A nanobody against the UPF0235 protein DK306_000402

The binder covers a surface of the UPF0235 protein DK306_000402, from the Terrabacteria group, that comprises an exposed strand edge, nearby loops and a C-terminal helix. All structures and binding outcomes here come from modelling, and none has been measured.

Target sequence (possibly one domain of the protein): MLNTDHDAAAVRIRVRLLPRARGDAIVGRDDSTGESVLRVRVAAPPLDGRANAALVKRLSKALGAARRDVVVVQGERQRDKLVEVRGLSEEELRRRLASD

Starting nanobody: QVQLQESGGGLVQAGGSLRLSCAASGNIGSIYYSGWYRQAPGKERELVAGIRSSGSTNYADSVKGRFTISRDNAKNTVYLQMNSLKPEDTAVYYCAVIVIAGVLPFITTLYWGQGTQVTVSS

A model of the two together, with the target as the first chain:
Amino acid sequence: MLNTDHDAAAVRIRVRLLPRARGDAIVGRDDSTGESVLRVRVAAPPLDGRANAALVKRLSKALGAARRDVVVVQGERQRDKLVEVRGLSEEELRRRLASD
Amino acid sequence: QVQLQESGGGLVQAGGSLRLSCAASGNIGSIYYSGWYRQAPGKERELVAGIRSSGSTNYADSVKGRFTISRDNAKNTVYLQMNSLKPEDTAVYYCAVIVIAGVLPFITTLYWGQGTQVTVSS
């Protein structure tokens, strides 16, 4: 059947991950490089997916989302990542980040 | 909510041309990126061409010089002009649009169209 593309929408966050920090934190918006990113610090090293796992954990906490619903979909081996968040609208995601 | 409607696909002989259109409707905020992707049977979906809100474009190497992406912002419509078509261009072509609905540009929503079939016969 046809107009099934309503289910093809995906809400995503552009993230710059800062590993080997003293703690895990959402730092804030950074517009300095021409495209806006959300800077996130994690204590974990950038090895064997550990920093990505820490990123997912920290975002899941801030958003009140299950970890399975927070997925790195681009940039798995890069500091600049695209993180897809399932089960939240753009507006709800924005509100939850603001209150963290 | 945003809905995308592709049109312009069909059957065409090798060497021919087609123009695909993708019209966006609904609660459209700011369109940050529009692009065309394609998927042949048994293959993964691949980028064909994209255009950012700045006007900058990018193309897959396999289509450079043959395909041109463009947009009409007044109609919220993106186009793919496909010239010098080859049988290997046969695929379902999907429109993708990334929008920024709120004030935080690092939060985006990606929408996909339903796809339009392009078949290039030899």

Residues are numbered sequentially along each chain, not by an antibody scheme. Target residues are labelled as such, and all others belong to the binder. At the start, CDR3 runs along the strand edge, with the backbones of Phe106, Thr108 and Leu110 hydrogen-bonded to those of target Arg14, Arg12 and Ala10, respectively. Leu104 and Ile107 lie against the helix, while Tyr32 in CDR1 and Arg52 in CDR2 engage target Glu35. Each mutant is compared with its parent, the best design up to that point.

(1) Binding after Val103Glu is predicted to improve. This CDR3 side chain only grazes target Arg29, both before and after the mutation, so the contacts do not explain the gain. The mutant becomes the parent.

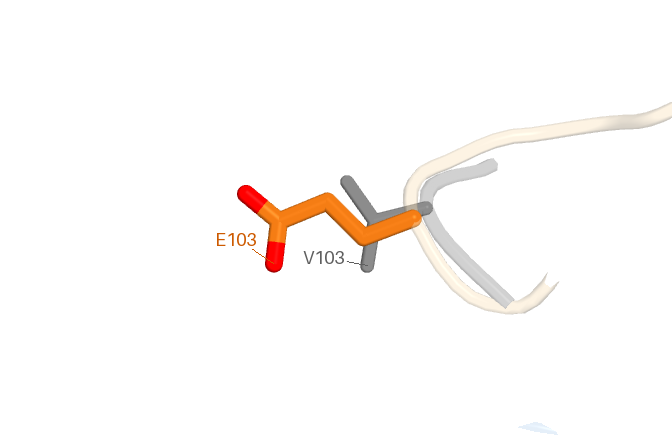
Val103Glu, with no target residue near enough to draw; close-ups show old side chains in gray, new ones in orange and target residues in blue. Each close-up shows one of several predicted models, with close polar atoms joined by dashes; the discussion ignores those that don't recur across predictions.

(2) For Tyr32Asp + Ile98Val + Gly102Glu + Leu110Glu, predicted affinity is higher than the parent's. Asp32 trades the tyrosine's hydrogen bond and packing with target Glu35 for a salt bridge to target Arg14, although its charge now sits near that of Glu35. Glu110 keeps the backbone bond to target Ala10 and adds a salt bridge to target Arg12. Glu102 brushes target Arg94, position 98 has no lasting contact, and Phe106 gains packing with target Leu97. Pairing acids with the strand's arginines plausibly helps, but no mutation is isolated. All four are carried forward.

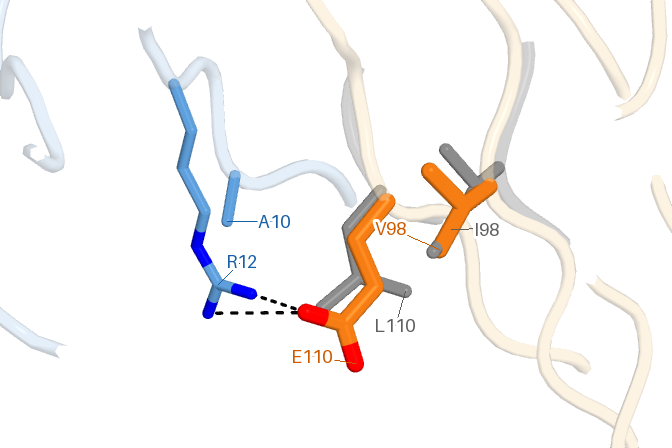
Leu110Glu and Ile98Val, with target Ala10 and Arg12.

(3) Ala101Ser + Pro105Lys can be regarded as neutral for predicted binding. Ser101 adds a hydrogen bond to target Glu90, against which alanine only packs. Lys105 gives up the proline's packing with target Arg29 and Ser36, only skimming target Arg14 and Ser36. Glu103 loses a backbone hydrogen bond that it makes to target Arg29 in the parent, and packs against target Arg94. Gains and losses may cancel, and the parent is kept.

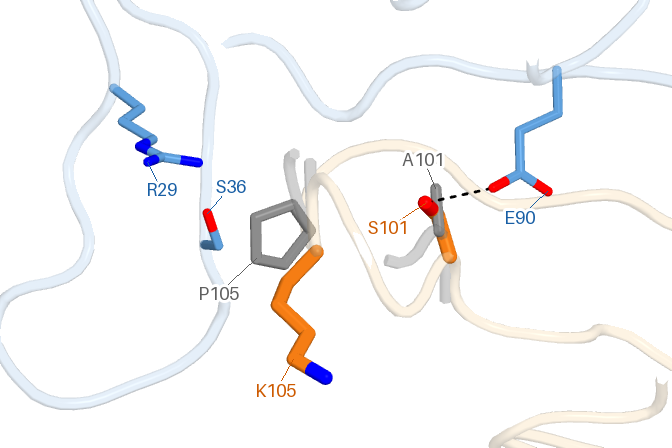
Pro105Lys and Ala101Ser, with target Arg29, Ser36 and Glu90.

(4) With Ala101Thr, modelled binding stays about the same. The branched threonine makes only glancing contact with target Glu90 and Arg94, while Glu103 gains packing with Arg94. Position 101 appears to tolerate several small residues. Alanine is retained.

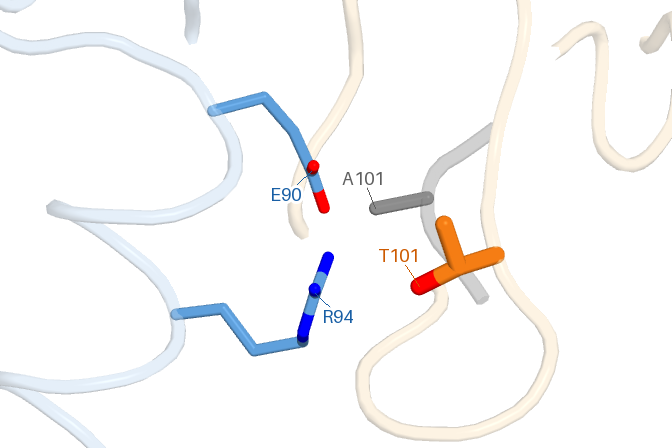
Ala101Thr, with target Glu90 and Arg94.

(5) Binding after Thr108Ile is expected to be on par with the parent's. Isoleucine preserves the backbone bond to target Arg12 and extends packing from target Arg14 to target Arg12 and Leu82. The extra contact brings no clear benefit, suggesting that backbone pairing matters more here. Threonine stays.

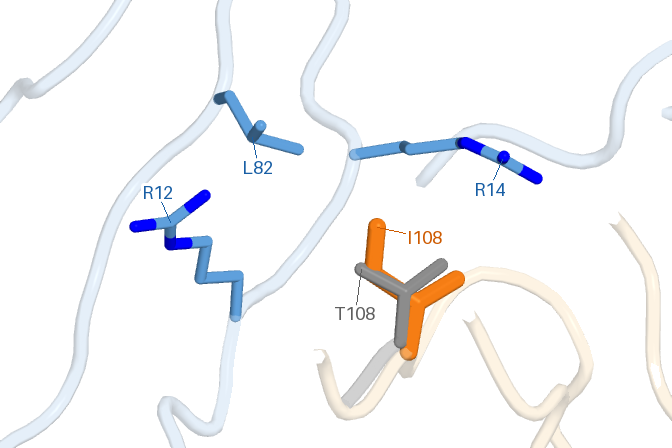
Thr108Ile, with target Arg12, Arg14 and Leu82.

(6) Pro105Leu + Phe106Leu is predicted to weaken binding greatly. The mutant cannot be placed reliably on the target, so its contacts are unknown. In the parent, Pro105 rests against target Arg29 and Ser36, and Phe106 occupies a largely hydrophobic site lined by target Ile13, Arg29, Ser36, Val37, Leu38 and Leu97. Leucine may underfill this site, and losing proline may loosen the loop. Both mutations are discarded.

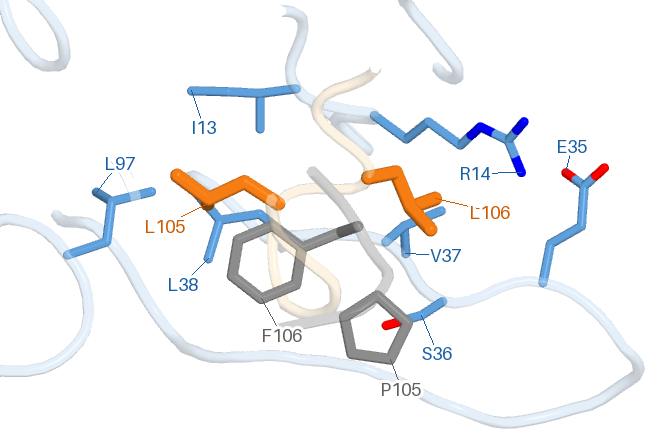
Phe106Leu and Pro105Leu overlaid on the parent's pose, with target Ile13, Arg14, Val37, Leu38 and Leu97 among the residues drawn.

(7) Modelled binding after Phe106His + Thr109Tyr deteriorates sharply. No trustworthy complex emerges. Histidine is smaller and more polar than phenylalanine and may suit the hydrophobic site poorly. Tyrosine also adds bulk where Thr109 lightly touches target Ala9, Ala10, Val11 and Glu90. Either could be responsible, and the parent stands.

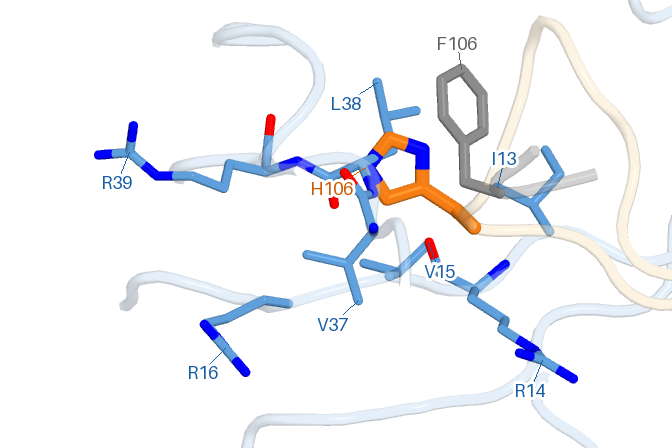
Phe106His overlaid on the parent's pose, with target residues including Ile13, Arg14, Val37 and Leu38.

(8) For Leu104Glu + Pro105Gly + Phe106Leu + Glu110Leu, computed affinity is far lower than the parent's. The binding mode is uncertain. The mutations replace the leucine lying against target Arg94, exchange a rigid proline for flexible glycine, and remove both the ring at 106 and the acid paired with target Arg12. Their effects cannot be separated, and none is kept.

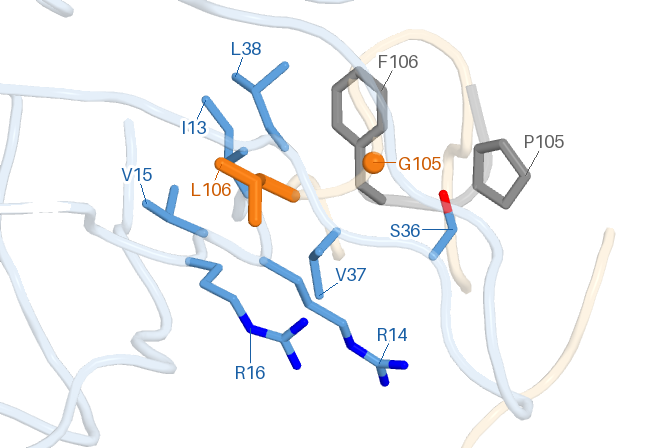
Phe106Leu and Pro105Gly overlaid on the parent's pose, with target residues including Ile13, Arg14, Ser36, Val37 and Leu38.

(9) Ile100Leu + Leu104Tyr amounts to an upgrade in predicted binding. Leu100 just reaches target Arg14, whereas isoleucine has no persistent contact. Tyr104 packs against target Arg94 as leucine does, while Phe106 loses its packing with target Ile13 and Leu97. An aromatic face may suit the flat, charged end of arginine, but the contacts alone do not account for the gain or assign it to either mutation. This mutant becomes the parent.

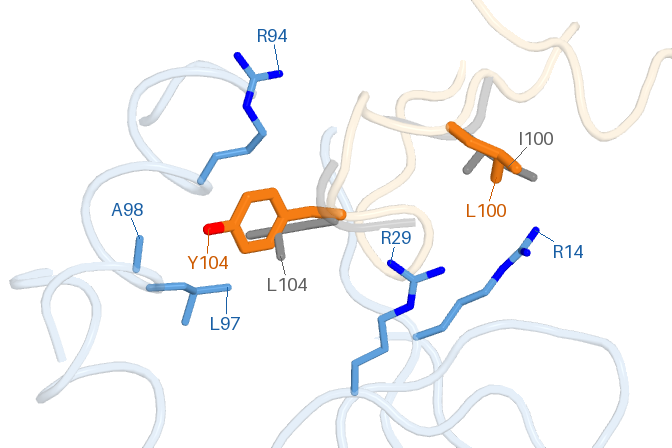
Leu104Tyr and Ile100Leu, with target Arg14, Arg29, Arg94, Leu97 and Ala98.

(10) With Glu103Val, predicted binding holds steady. The restored valine keeps the hydrogen bond to target Arg29, which uses the backbone. Tyr104 gains packing with target Ala98, and Phe106 regains target Ile13 and Leu97. Despite the first mutant's result, an acid at 103 seems dispensable in this background. Glu103 nevertheless remains in the parent.

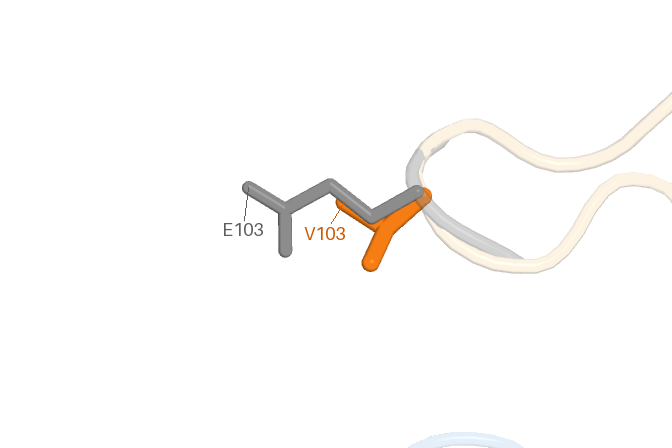
Glu103Val, with no target residue near enough to draw.

(11) Binding after Ile28Thr is modelled as comparable to the parent's. Neither side chain at this CDR1 position makes sustained contact with the target, which probably explains the indifference. The mutation is not adopted.

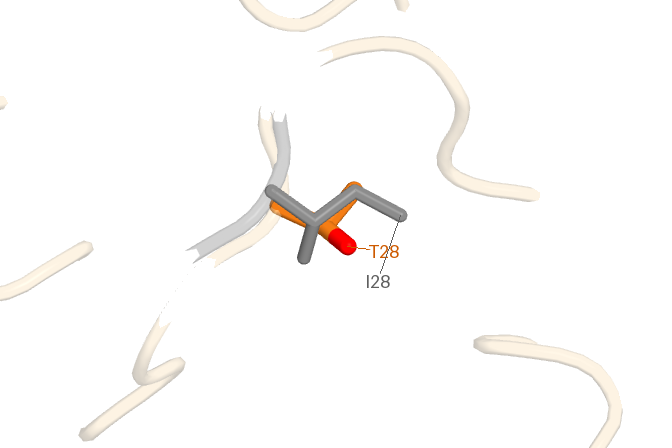
Ile28Thr, with no target residue within drawing range.

(12) Asp32Ser + Pro105Ile + Phe106Leu + Thr109Val is predicted to weaken binding severely. No dependable pose is found. Ser32 lacks the charge for the salt bridge to target Arg14, Ile105 removes the proline's constraint, and Val109 alters a marginal contact. Phe106Leu recurs in several large losses, which makes it a suspect, though it never appears alone. The parent is unchanged.

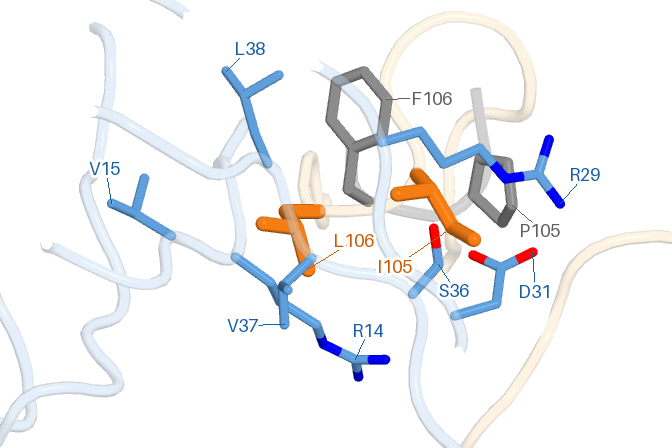
Phe106Leu and Pro105Ile overlaid on the parent's pose, with target residues including Arg14, Arg29, Ser36, Val37 and Leu38.

(13) Predicted binding after Val98Thr remains comparable. Valine only grazes target Arg14, and the similarly shaped threonine has no stable contact, so little appears to be at stake. Valine is kept.

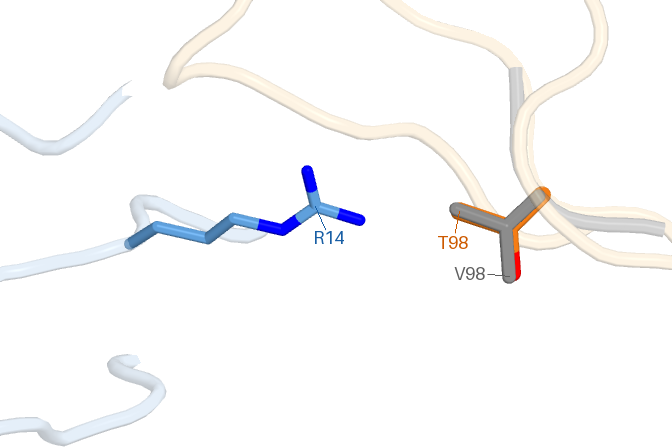
Val98Thr, with target Arg14.

(14) For Phe106Trp, expected affinity is similar to the parent's. Tryptophan keeps the backbone bond to target Arg14 and the packing with target Arg29, Val37 and Leu38. It reaches target Ile13 and Leu97 but leaves target Ser36, and Glu103 loses its bond to Arg29. The site evidently accommodates a larger, mostly nonpolar ring without rewarding it. Phenylalanine stays.

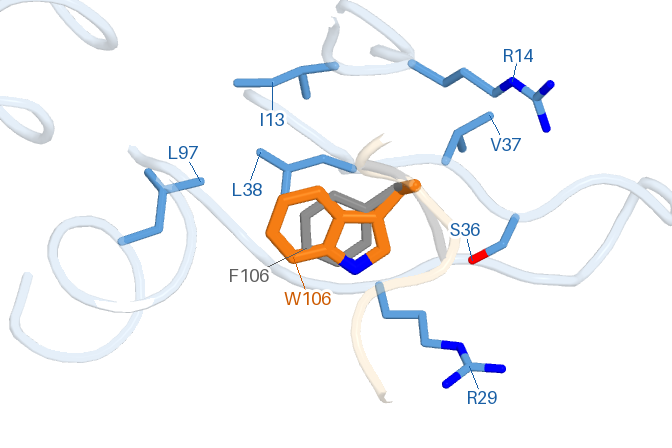
Phe106Trp, with target Ile13, Arg14, Arg29, Ser36, Val37, Leu38 and Leu97.

(15) Arg52Ile + Ile107Leu + Thr108Val + Glu110Gly is a major downgrade in predicted binding. Gly110 loses both the salt bridge to target Arg12 and the backbone bond to target Ala10. Leu107 keeps target Arg94 but shifts from target Leu93 to Ile13. Val108 preserves the strand pairing and adds packing with target Arg12, while position 52 has no regular contact in either this parent or the mutant. New packing of Tyr33 with target Leu2, and of Phe106 with target Leu97, does not compensate. Fraying of the strand at glycine is a plausible cause, though not an isolated one. The mutant is dropped.

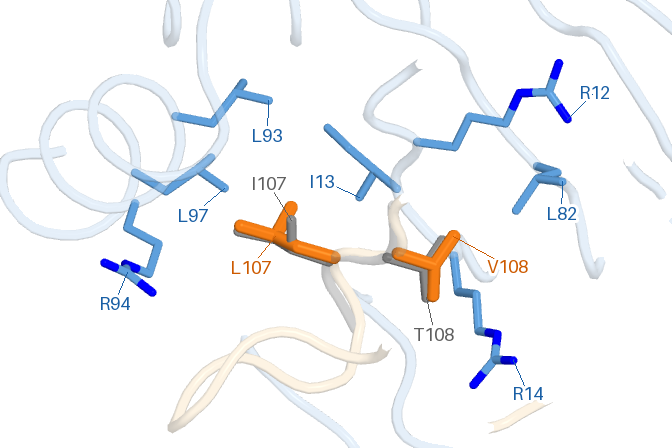
Ile107Leu and Thr108Val, with target Arg12, Ile13, Arg14, Leu82, Leu93, Arg94 and Leu97.

(16) With Arg52Met + Pro105Glu + Phe106Tyr + Tyr111Phe, modelled binding falls steeply. The complex is too uncertain to assign contacts. Tyr106 could introduce a hydroxyl into the hydrophobic site, and Glu105 replaces the proline packed against target Arg29 and Ser36. Phe111 alters the residue resting on target Ala9, and Met52 replaces one not engaging the target. The cause is unresolved, and the parent is retained.

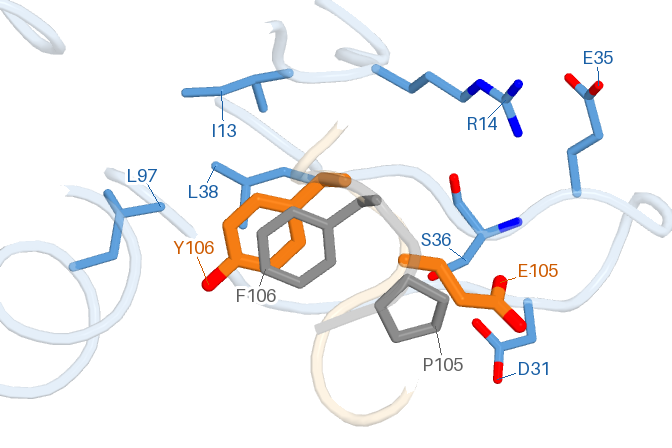
Phe106Tyr and Pro105Glu overlaid on the parent's pose, with target residues including Ile13, Arg14, Glu35, Ser36, Leu38 and Leu97.

The best design is mutant 9, which carries Tyr32Asp + Ile98Val + Ile100Leu + Gly102Glu + Val103Glu + Leu104Tyr + Leu110Glu. It is predicted to bind far better than the starting nanobody, with moderate confidence in the modelled interface.

Final sequence: QVQLQESGGGLVQAGGSLRLSCAASGNIGSIDYSGWYRQAPGKERELVAGIRSSGSTNYADSVKGRFTISRDNAKNTVYLQMNSLKPEDTAVYYCAVVVLAEEYPFITTEYWGQGTQVTVSS

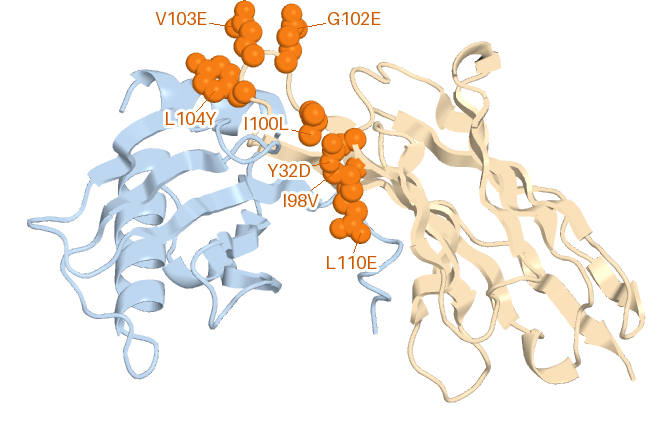
The final complex, with the target in pale blue, the binder in pale orange and side chains that differ from the start as orange spheres.

The predictions favor a CDR3 that pairs with the target's strand edge through the backbone at 106, 108 and 110. Position 106 suits a large hydrophobic aromatic, phenylalanine or tryptophan, against target Val37 and Leu38. Tyr104 and Ile107 cover the helix around target Arg94, and acids at 32 and 110 complement target Arg14 and Arg12. Proline at 105 packs well, although one mutant tolerates lysine there. Small residues suffice at 101, threonine or isoleucine serves at 108, and positions 28 and 98 appear permissive. The predictions argue against leucine, histidine or tyrosine at 106 and glycine at 110, with the caveat that each appears only alongside other mutations.